User: The target is interleukin-2, with this sequence: MYRMQLLSCIALSLALVTNSAPTSSSTKKTQLQLEHLLLDLQMILNGINNYKNPKLTRMLTFKFYMPKKATELKHLQCLEEELKPLEEVLNLAQSKNFHLRPRDLISNINVIVLELKGSETTFMCEYADETATIVEFLNRWITFCQSIISTLT

The starting design is a 71-residue minibinder: NKAKRIAREGKKTIKDFKRKVKEGRVTNHELTLFRLKLLLLVDEGEANDEVSQKMIKDMKQAISMIDMMLQ

Predicted starting complex, target first:
Amino acid sequence: MYRMQLLSCIALSLALVTNSAPTSSSTKKTQLQLEHLLLDLQMILNGINNYKNPKLTRMLTFKFYMPKKATELKHLQCLEEELKPLEEVLNLAQSKNFHLRPRDLISNINVIVLELKGSETTFMCEYADETATIVEFLNRWITFCQSIISTLT
Amino acid sequence: NKAKRIAREGKKTIKDFKRKVKEGRVTNHELTLFRLKLLLLVDEGEANDEVSQKMIKDMKQAISMIDMMLQ
């Protein structure tokens, strides 16, 4: 009688230990999403920097708002707000030697950003006084992704 | 064909810019986007002998107006 009850308690304890490790699974999902965001941002930056795009000098005249502080996932609200301007600049910058699919790329980024920042809807993005070029803007958010990923590994 | 496209897009961009200004709620992002669009059209227009000097001048004047508004 007691041997069957003891085995049942051990099985329940093992199931509870297994279930209590979902924080590792949740952290891994967040890390994978940040890695996807990082790769998408890097793909845009590489496309801008590595081609002789005749429009590059003009693209640098557009100024992006920069976050005053970007140290937590909720601060991705500041990136989300600049995605529409980013899409528009990329659409104008297309050439035969530099081709992205801005609508699809920005849509993918937007989905990732919405999932990462969570359902918190009360955060109000605070912007720095200085605006930035598309290169500086992309590098800031790449650094953000790398910094957060470092805290998760 | 390029010259006609440049002239058409230039006229449309200037018209849209002036309409947004008249509405009184134009943002710095919108101004800077109009400016980028006009700069790109001026670059194309100056590379094309068939684009009128008046079209180029009108676009440059709009850029100057935008620069004054962004100060």

How does it sit on the target?

Model: It binds through its second helix in the model. Binder H29, T32 and L33 gather around F62 in a target loop, and H29 also touches target Y65 and P85 and hydrogen-bonds to E82. Further along, binder L36, K37, L39 and L40 lie across a helical surface formed by target K55, R58, V89 and L92. Binder D43 makes a salt bridge with target R58. All structures and binding effects here come from computation rather than experiment.

User: With the starting design as the working design, what do H to V at position 29 and R to H at position 35 do?

Model: The variant ranks lower. V29 still touches target P85 but loses F62, Y65 and the hydrogen bond to E82, while H35 gives up a faint contact with target T61. Valine is short and cannot hydrogen-bond through its side chain, a plausible cause, though the replacements are not separated.

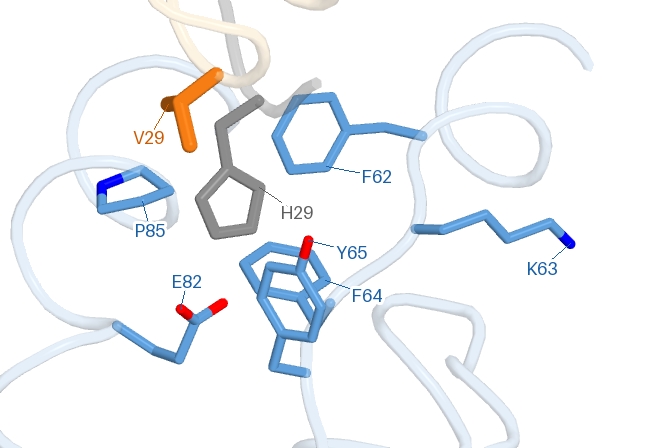
H to V at position 29 near target F62, Y65, E82 and P85, with the old side chain gray, the new one orange and the target blue. Each close-up shows one of several predicted models, with close polar atoms joined by dashes; the text counts only contacts that most of the models share.

User: What about K to Y at position 37?

Model: This is predicted to impair binding. Both lysine and tyrosine rest against target L92, so the ring finds no new partner, and the contacts do not explain the drop.

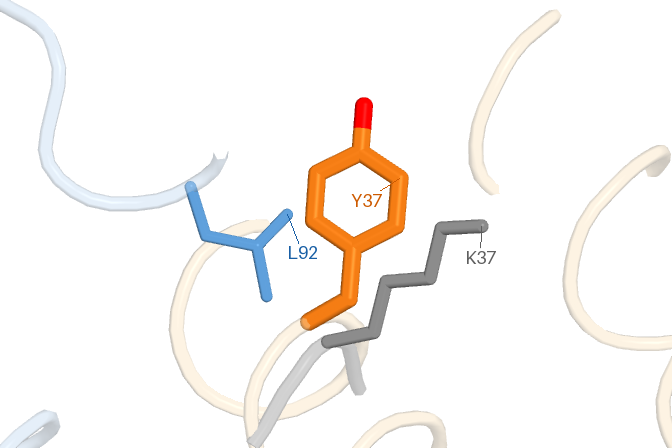
K to Y at position 37 beside target L92.

User: And H to L at position 29 with L to K at position 39?

Model: That variant ranks far lower, and the model cannot place it reliably. Leucine cannot make histidine's hydrogen bond to target E82, and lysine would put a positive charge beside target R58. Either could contribute.

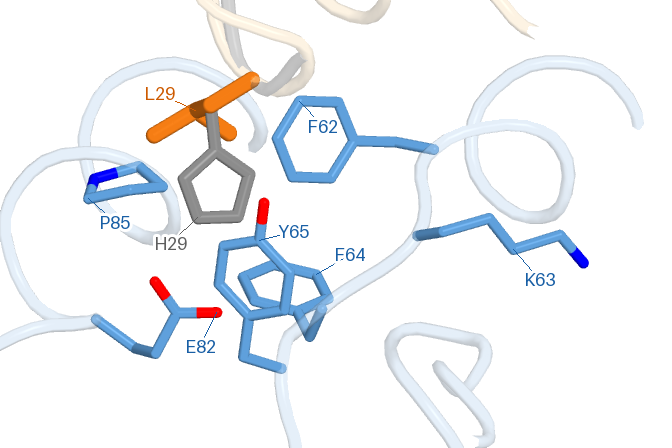
H to L at position 29, overlaid on the earlier pose, near target F62, Y65, E82 and P85.

User: How do R to K at position 35 and D to E at position 43 fare?

Model: Together they are predicted to be strongly deleterious, leaving no dependable binding geometry. R35 only grazes target T61, whereas D43 pairs with target R58. Both charges are preserved, so side-chain shape or reach may matter.

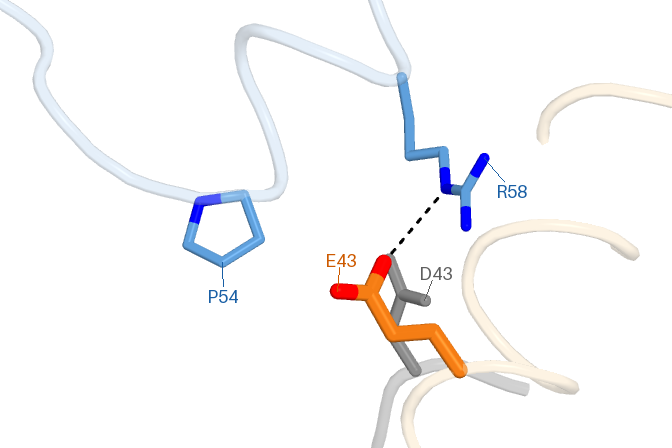
D to E at position 43 near target P54 and R58.

User: What happens with L to M at position 33 and L to T at position 39?

Model: The pair is predicted to be neutral. Flexible M33 keeps target F62 and E88 and also reaches P85 and V89, while the smaller T39 still touches target R58. A gain at one position might offset a loss at the other, but the working design stays as it is.

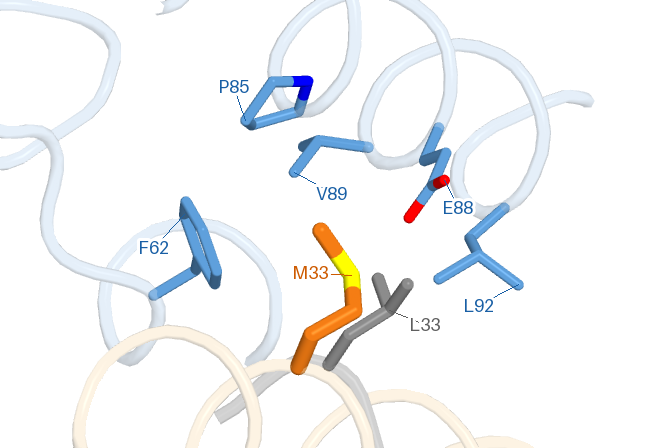
L to M at position 33 among target F62, P85, E88, V89 and L92.

User: Take N to D at position 28 with L to V at position 40.

Model: This variant ranks lower. D28, in a binder loop, loses a marginal contact with target Y65. The shorter V40 keeps target K55 and R58 but no longer reaches L92, and binder L36 loses target V89. New contacts appear between binder L33 and target P85 and, as a salt bridge, between binder E44 and target K55, but they apparently do not compensate.

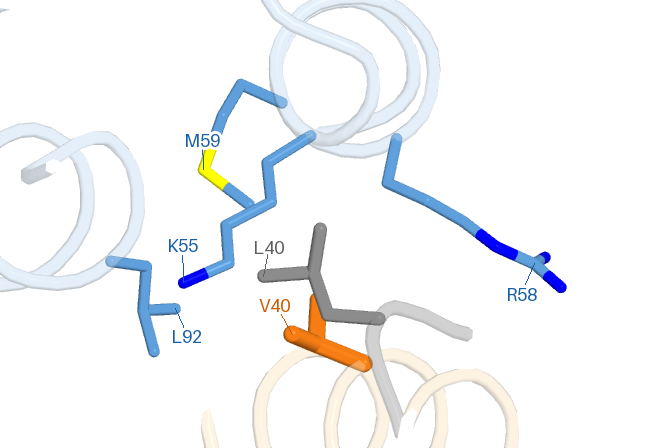
L to V at position 40 near target K55, R58, M59 and L92.

User: What of L to K at position 33 and K to R at position 37?

Model: They are predicted to impair binding severely, and no trustworthy pose emerges. L33 normally lies against target F62 and E88, and K37 against target L92. A charge next to the F62 ring may be costly even with E88 nearby, although the arginine could share the blame.

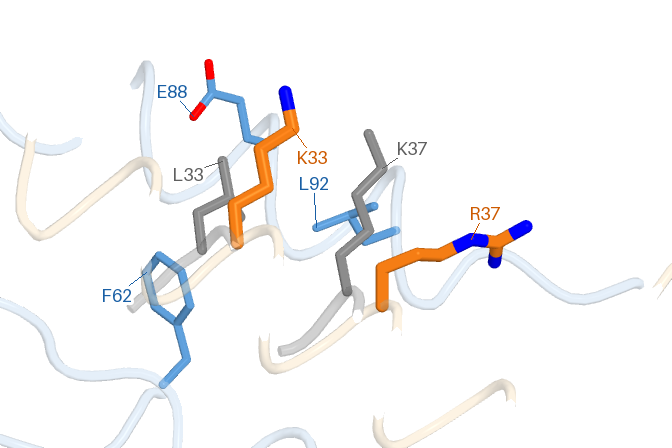
L to K at position 33 and K to R at position 37 near target F62, E88 and L92.

User: How about A to L at position 3 with H to R at position 29?

Model: The variant ranks higher and becomes the working design. R29 keeps target F62, Y65 and P85 and turns the hydrogen bond with E82 into a salt bridge. Arginine suits such a spot, with a long stem for the rings and a positive tip for the acid. Position 3, in the first helix, has no lasting target contact either way, so R29 is the likelier cause, though it is not tested alone.

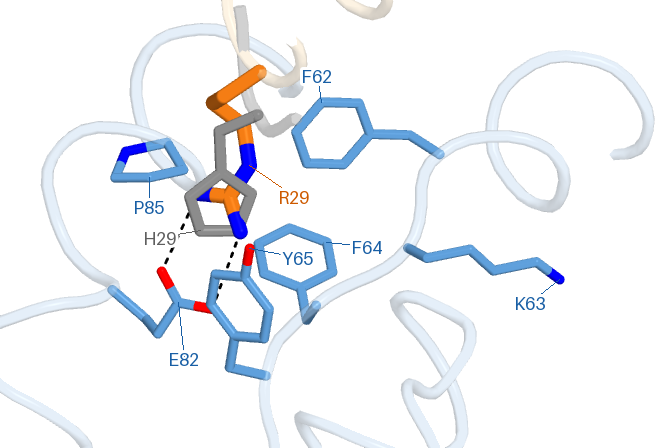
H to R at position 29 near target F62, Y65, E82 and P85.

User: What does L to H at position 39 do?

Model: It ranks about level with the working design and is not kept. Histidine lies against target R58 as leucine does and adds a hydrogen bond to it. That bond may only repay the cost of taking a polar group out of water.

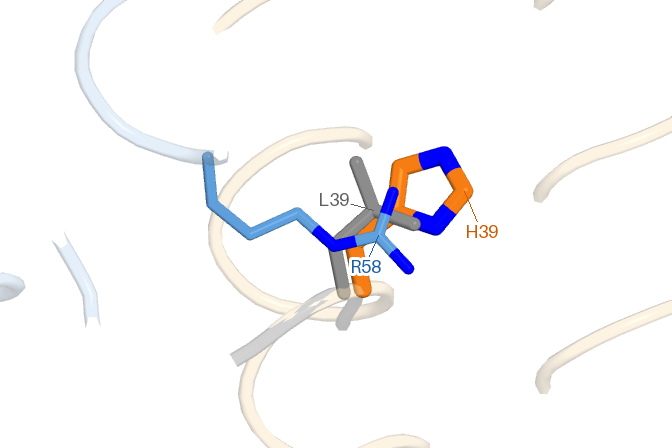
L to H at position 39 beside target R58.

User: And R to A at position 35 with D to E at position 43?

Model: This pair ranks far lower. A35 loses the light touch on target T61. E43 keeps the salt bridge with target R58 but lacks the contact with P54 that D43 makes in the working design, and binder L36 loses target V89. The longer acid may shift how the helix sits.

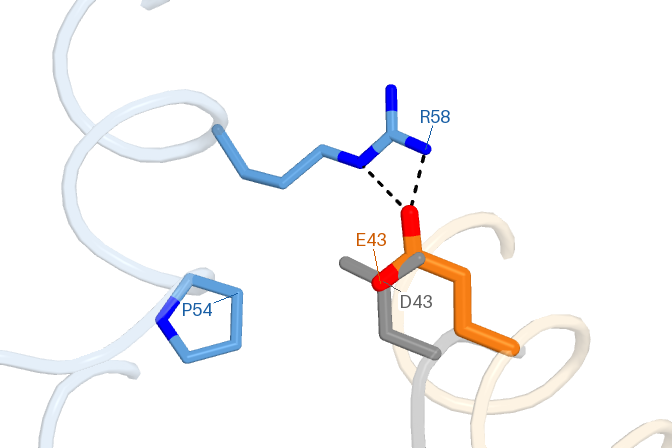
D to E at position 43 near target P54 and R58.

User: What about L to Q at position 36?

Model: The replacement is predicted to be strongly deleterious, and the complex can no longer be modelled with confidence. L36 sits mid-interface against target V89, L92 and R58. A polar amide is probably a poor match for this largely hydrophobic spot.

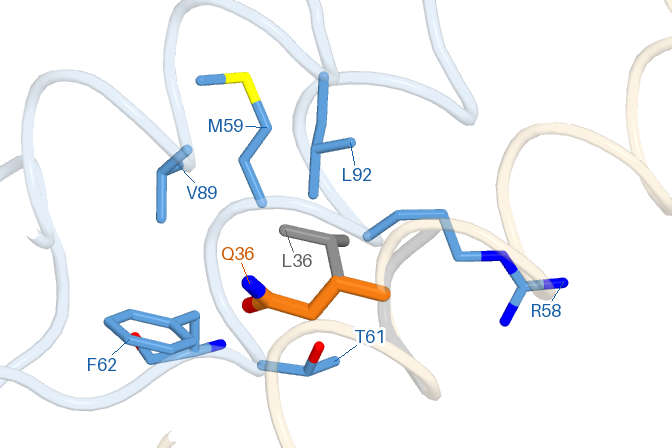
L to Q at position 36, overlaid on the earlier pose, near target R58, F62, V89 and L92.

User: And R to Q at position 35?

Model: That is predicted to be neutral, so R35 stays. Glutamine drops the faint contact with target T61, which suggests that this contact contributes little.

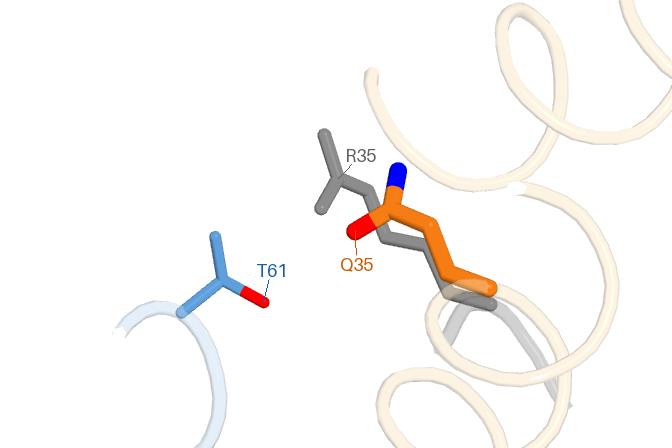
R to Q at position 35 near target T61.

User: What does D to E at position 43 do by itself?

Model: It ranks lower. The salt bridge with target R58 survives, but the contact with P54 goes. Since this replacement is deleterious alone in the model, it probably contributes to the earlier paired losses.

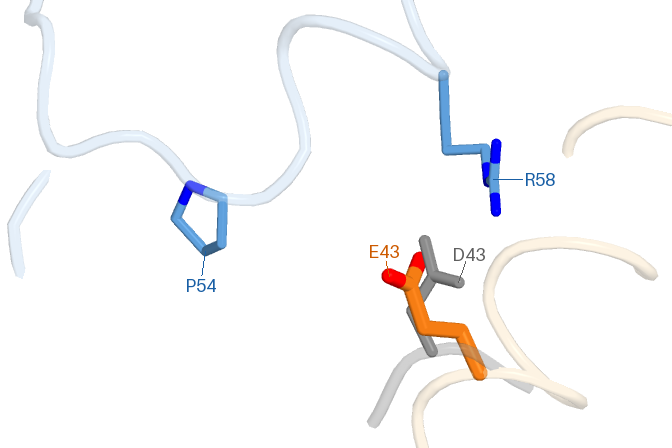
D to E at position 43 beside target P54 and R58.

User: How do L to Y at position 33 and L to F at position 36 fare?

Model: The variant ranks far lower and has no reliable pose. The leucines fit against target F62, E88, R58, V89 and L92, and rigid rings on neighboring helical turns may be too bulky for that space.

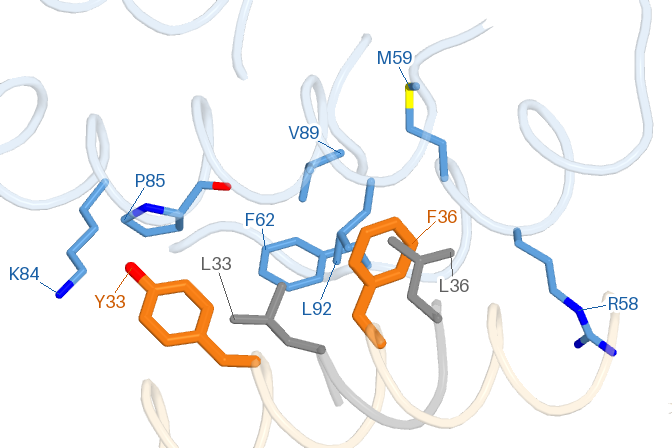
L to Y at position 33 and L to F at position 36 near target R58, F62, P85, V89 and L92.

User: What about L to G at position 33 with L to I at position 36?

Model: These are predicted to impair binding greatly, with the binder's placement left uncertain. Glycine removes the side chain facing target F62 and tends to weaken helices. Isoleucine branches closer to the backbone than leucine and may fit target V89 and L92 less well. Their separate effects are unknown.

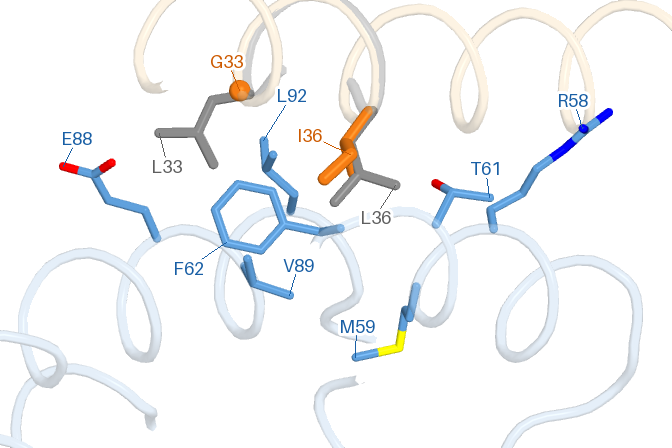
L to G at position 33 and L to I at position 36, overlaid on the earlier pose, near target R58, F62, E88, V89 and L92.

User: And L to M at position 33 with L to F at position 39?

Model: This combination is predicted to improve binding and becomes the working design. M33 adds target V89 and L92 to F62 and E88. F39 keeps target R58, whose charged group can interact favorably with an aromatic ring, and extends to T61. M33 with T39 is neutral on an earlier design, which points toward F39 without isolating it.

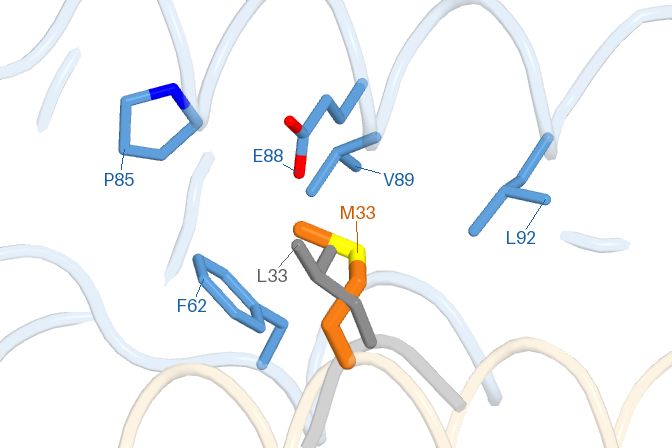
L to M at position 33 among target F62, P85, E88, V89 and L92.

User: How does D to E at position 43 behave in this working design?

Model: It ranks far lower. E43 keeps the salt bridge and even lies against target R58, but binder L36 loses target V89. The extra length may again disturb the helix's seating, though the contacts hardly explain so large a drop.

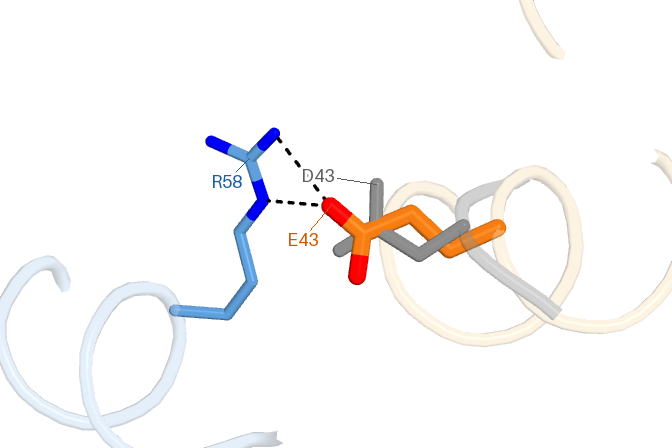
D to E at position 43 beside target R58.

User: What of R to A at position 35 with F to M at position 39?

Model: The pair is predicted to be deleterious. M39 keeps target R58, but neither new residue holds T61, and binder L36 loses target V89. This fits a useful role for the ring, although A35 may also matter.

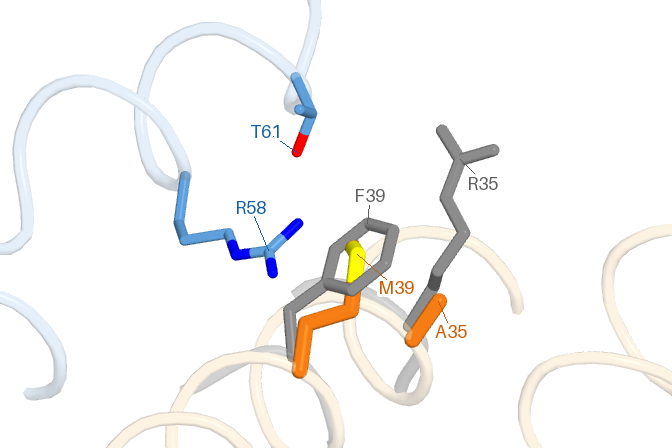
R to A at position 35 and F to M at position 39 near target R58 and T61.

User: What does T to Q at position 32 do?

Model: It is predicted to be beneficial and is kept. Q32 stays against target F62 and adds a hydrogen bond to the backbone of target K63. Glutamine's longer reach probably lets it use a backbone group that the loop leaves available.

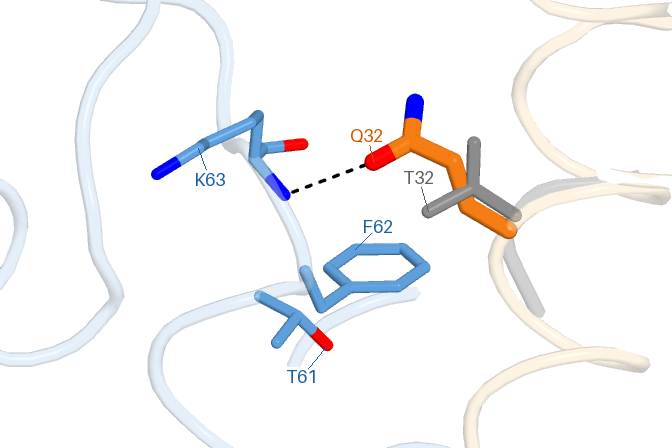
T to Q at position 32 near target T61, F62 and K63.

User: Which design is best overall, and what does this target want?

Model: That last variant ranks far higher than the start and has a confidently predicted interface. It carries L3, R29, Q32, M33 and F39: NKLKRIAREGKKTIKDFKRKVKEGRVTNRELQMFRLKLFLLVDEGEANDEVSQKMIKDMKQAISMIDMMLQ

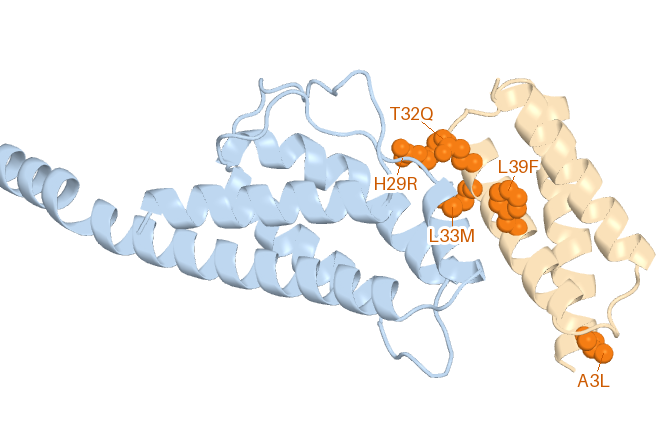
The final complex, with the target pale blue, the binder pale orange and side chains that differ from the start as orange spheres.

At the target's loop, the predictions favor long side chains with polar tips. Binder R29 lies against target F62, Y65 and P85 and pairs with E82, and both it and Q32 hydrogen-bond to the target K63 backbone in the final model.

In the middle, they favor nonpolar, nonaromatic side chains: binder M33, L36 and L40 around target V89 and L92, with K37 alongside. Around target R58, they favor phenylalanine at binder position 39, which tolerates some variety, and aspartate at 43. Binder position 35 contributes little direct contact.

They argue against glutamine at binder position 36, tyrosine at 37 and glutamate at 43. On the less certain evidence of paired replacements, they also disfavor valine or leucine at 29, lysine, glycine or tyrosine at 33, phenylalanine or isoleucine at 36, lysine at 39 and valine at 40.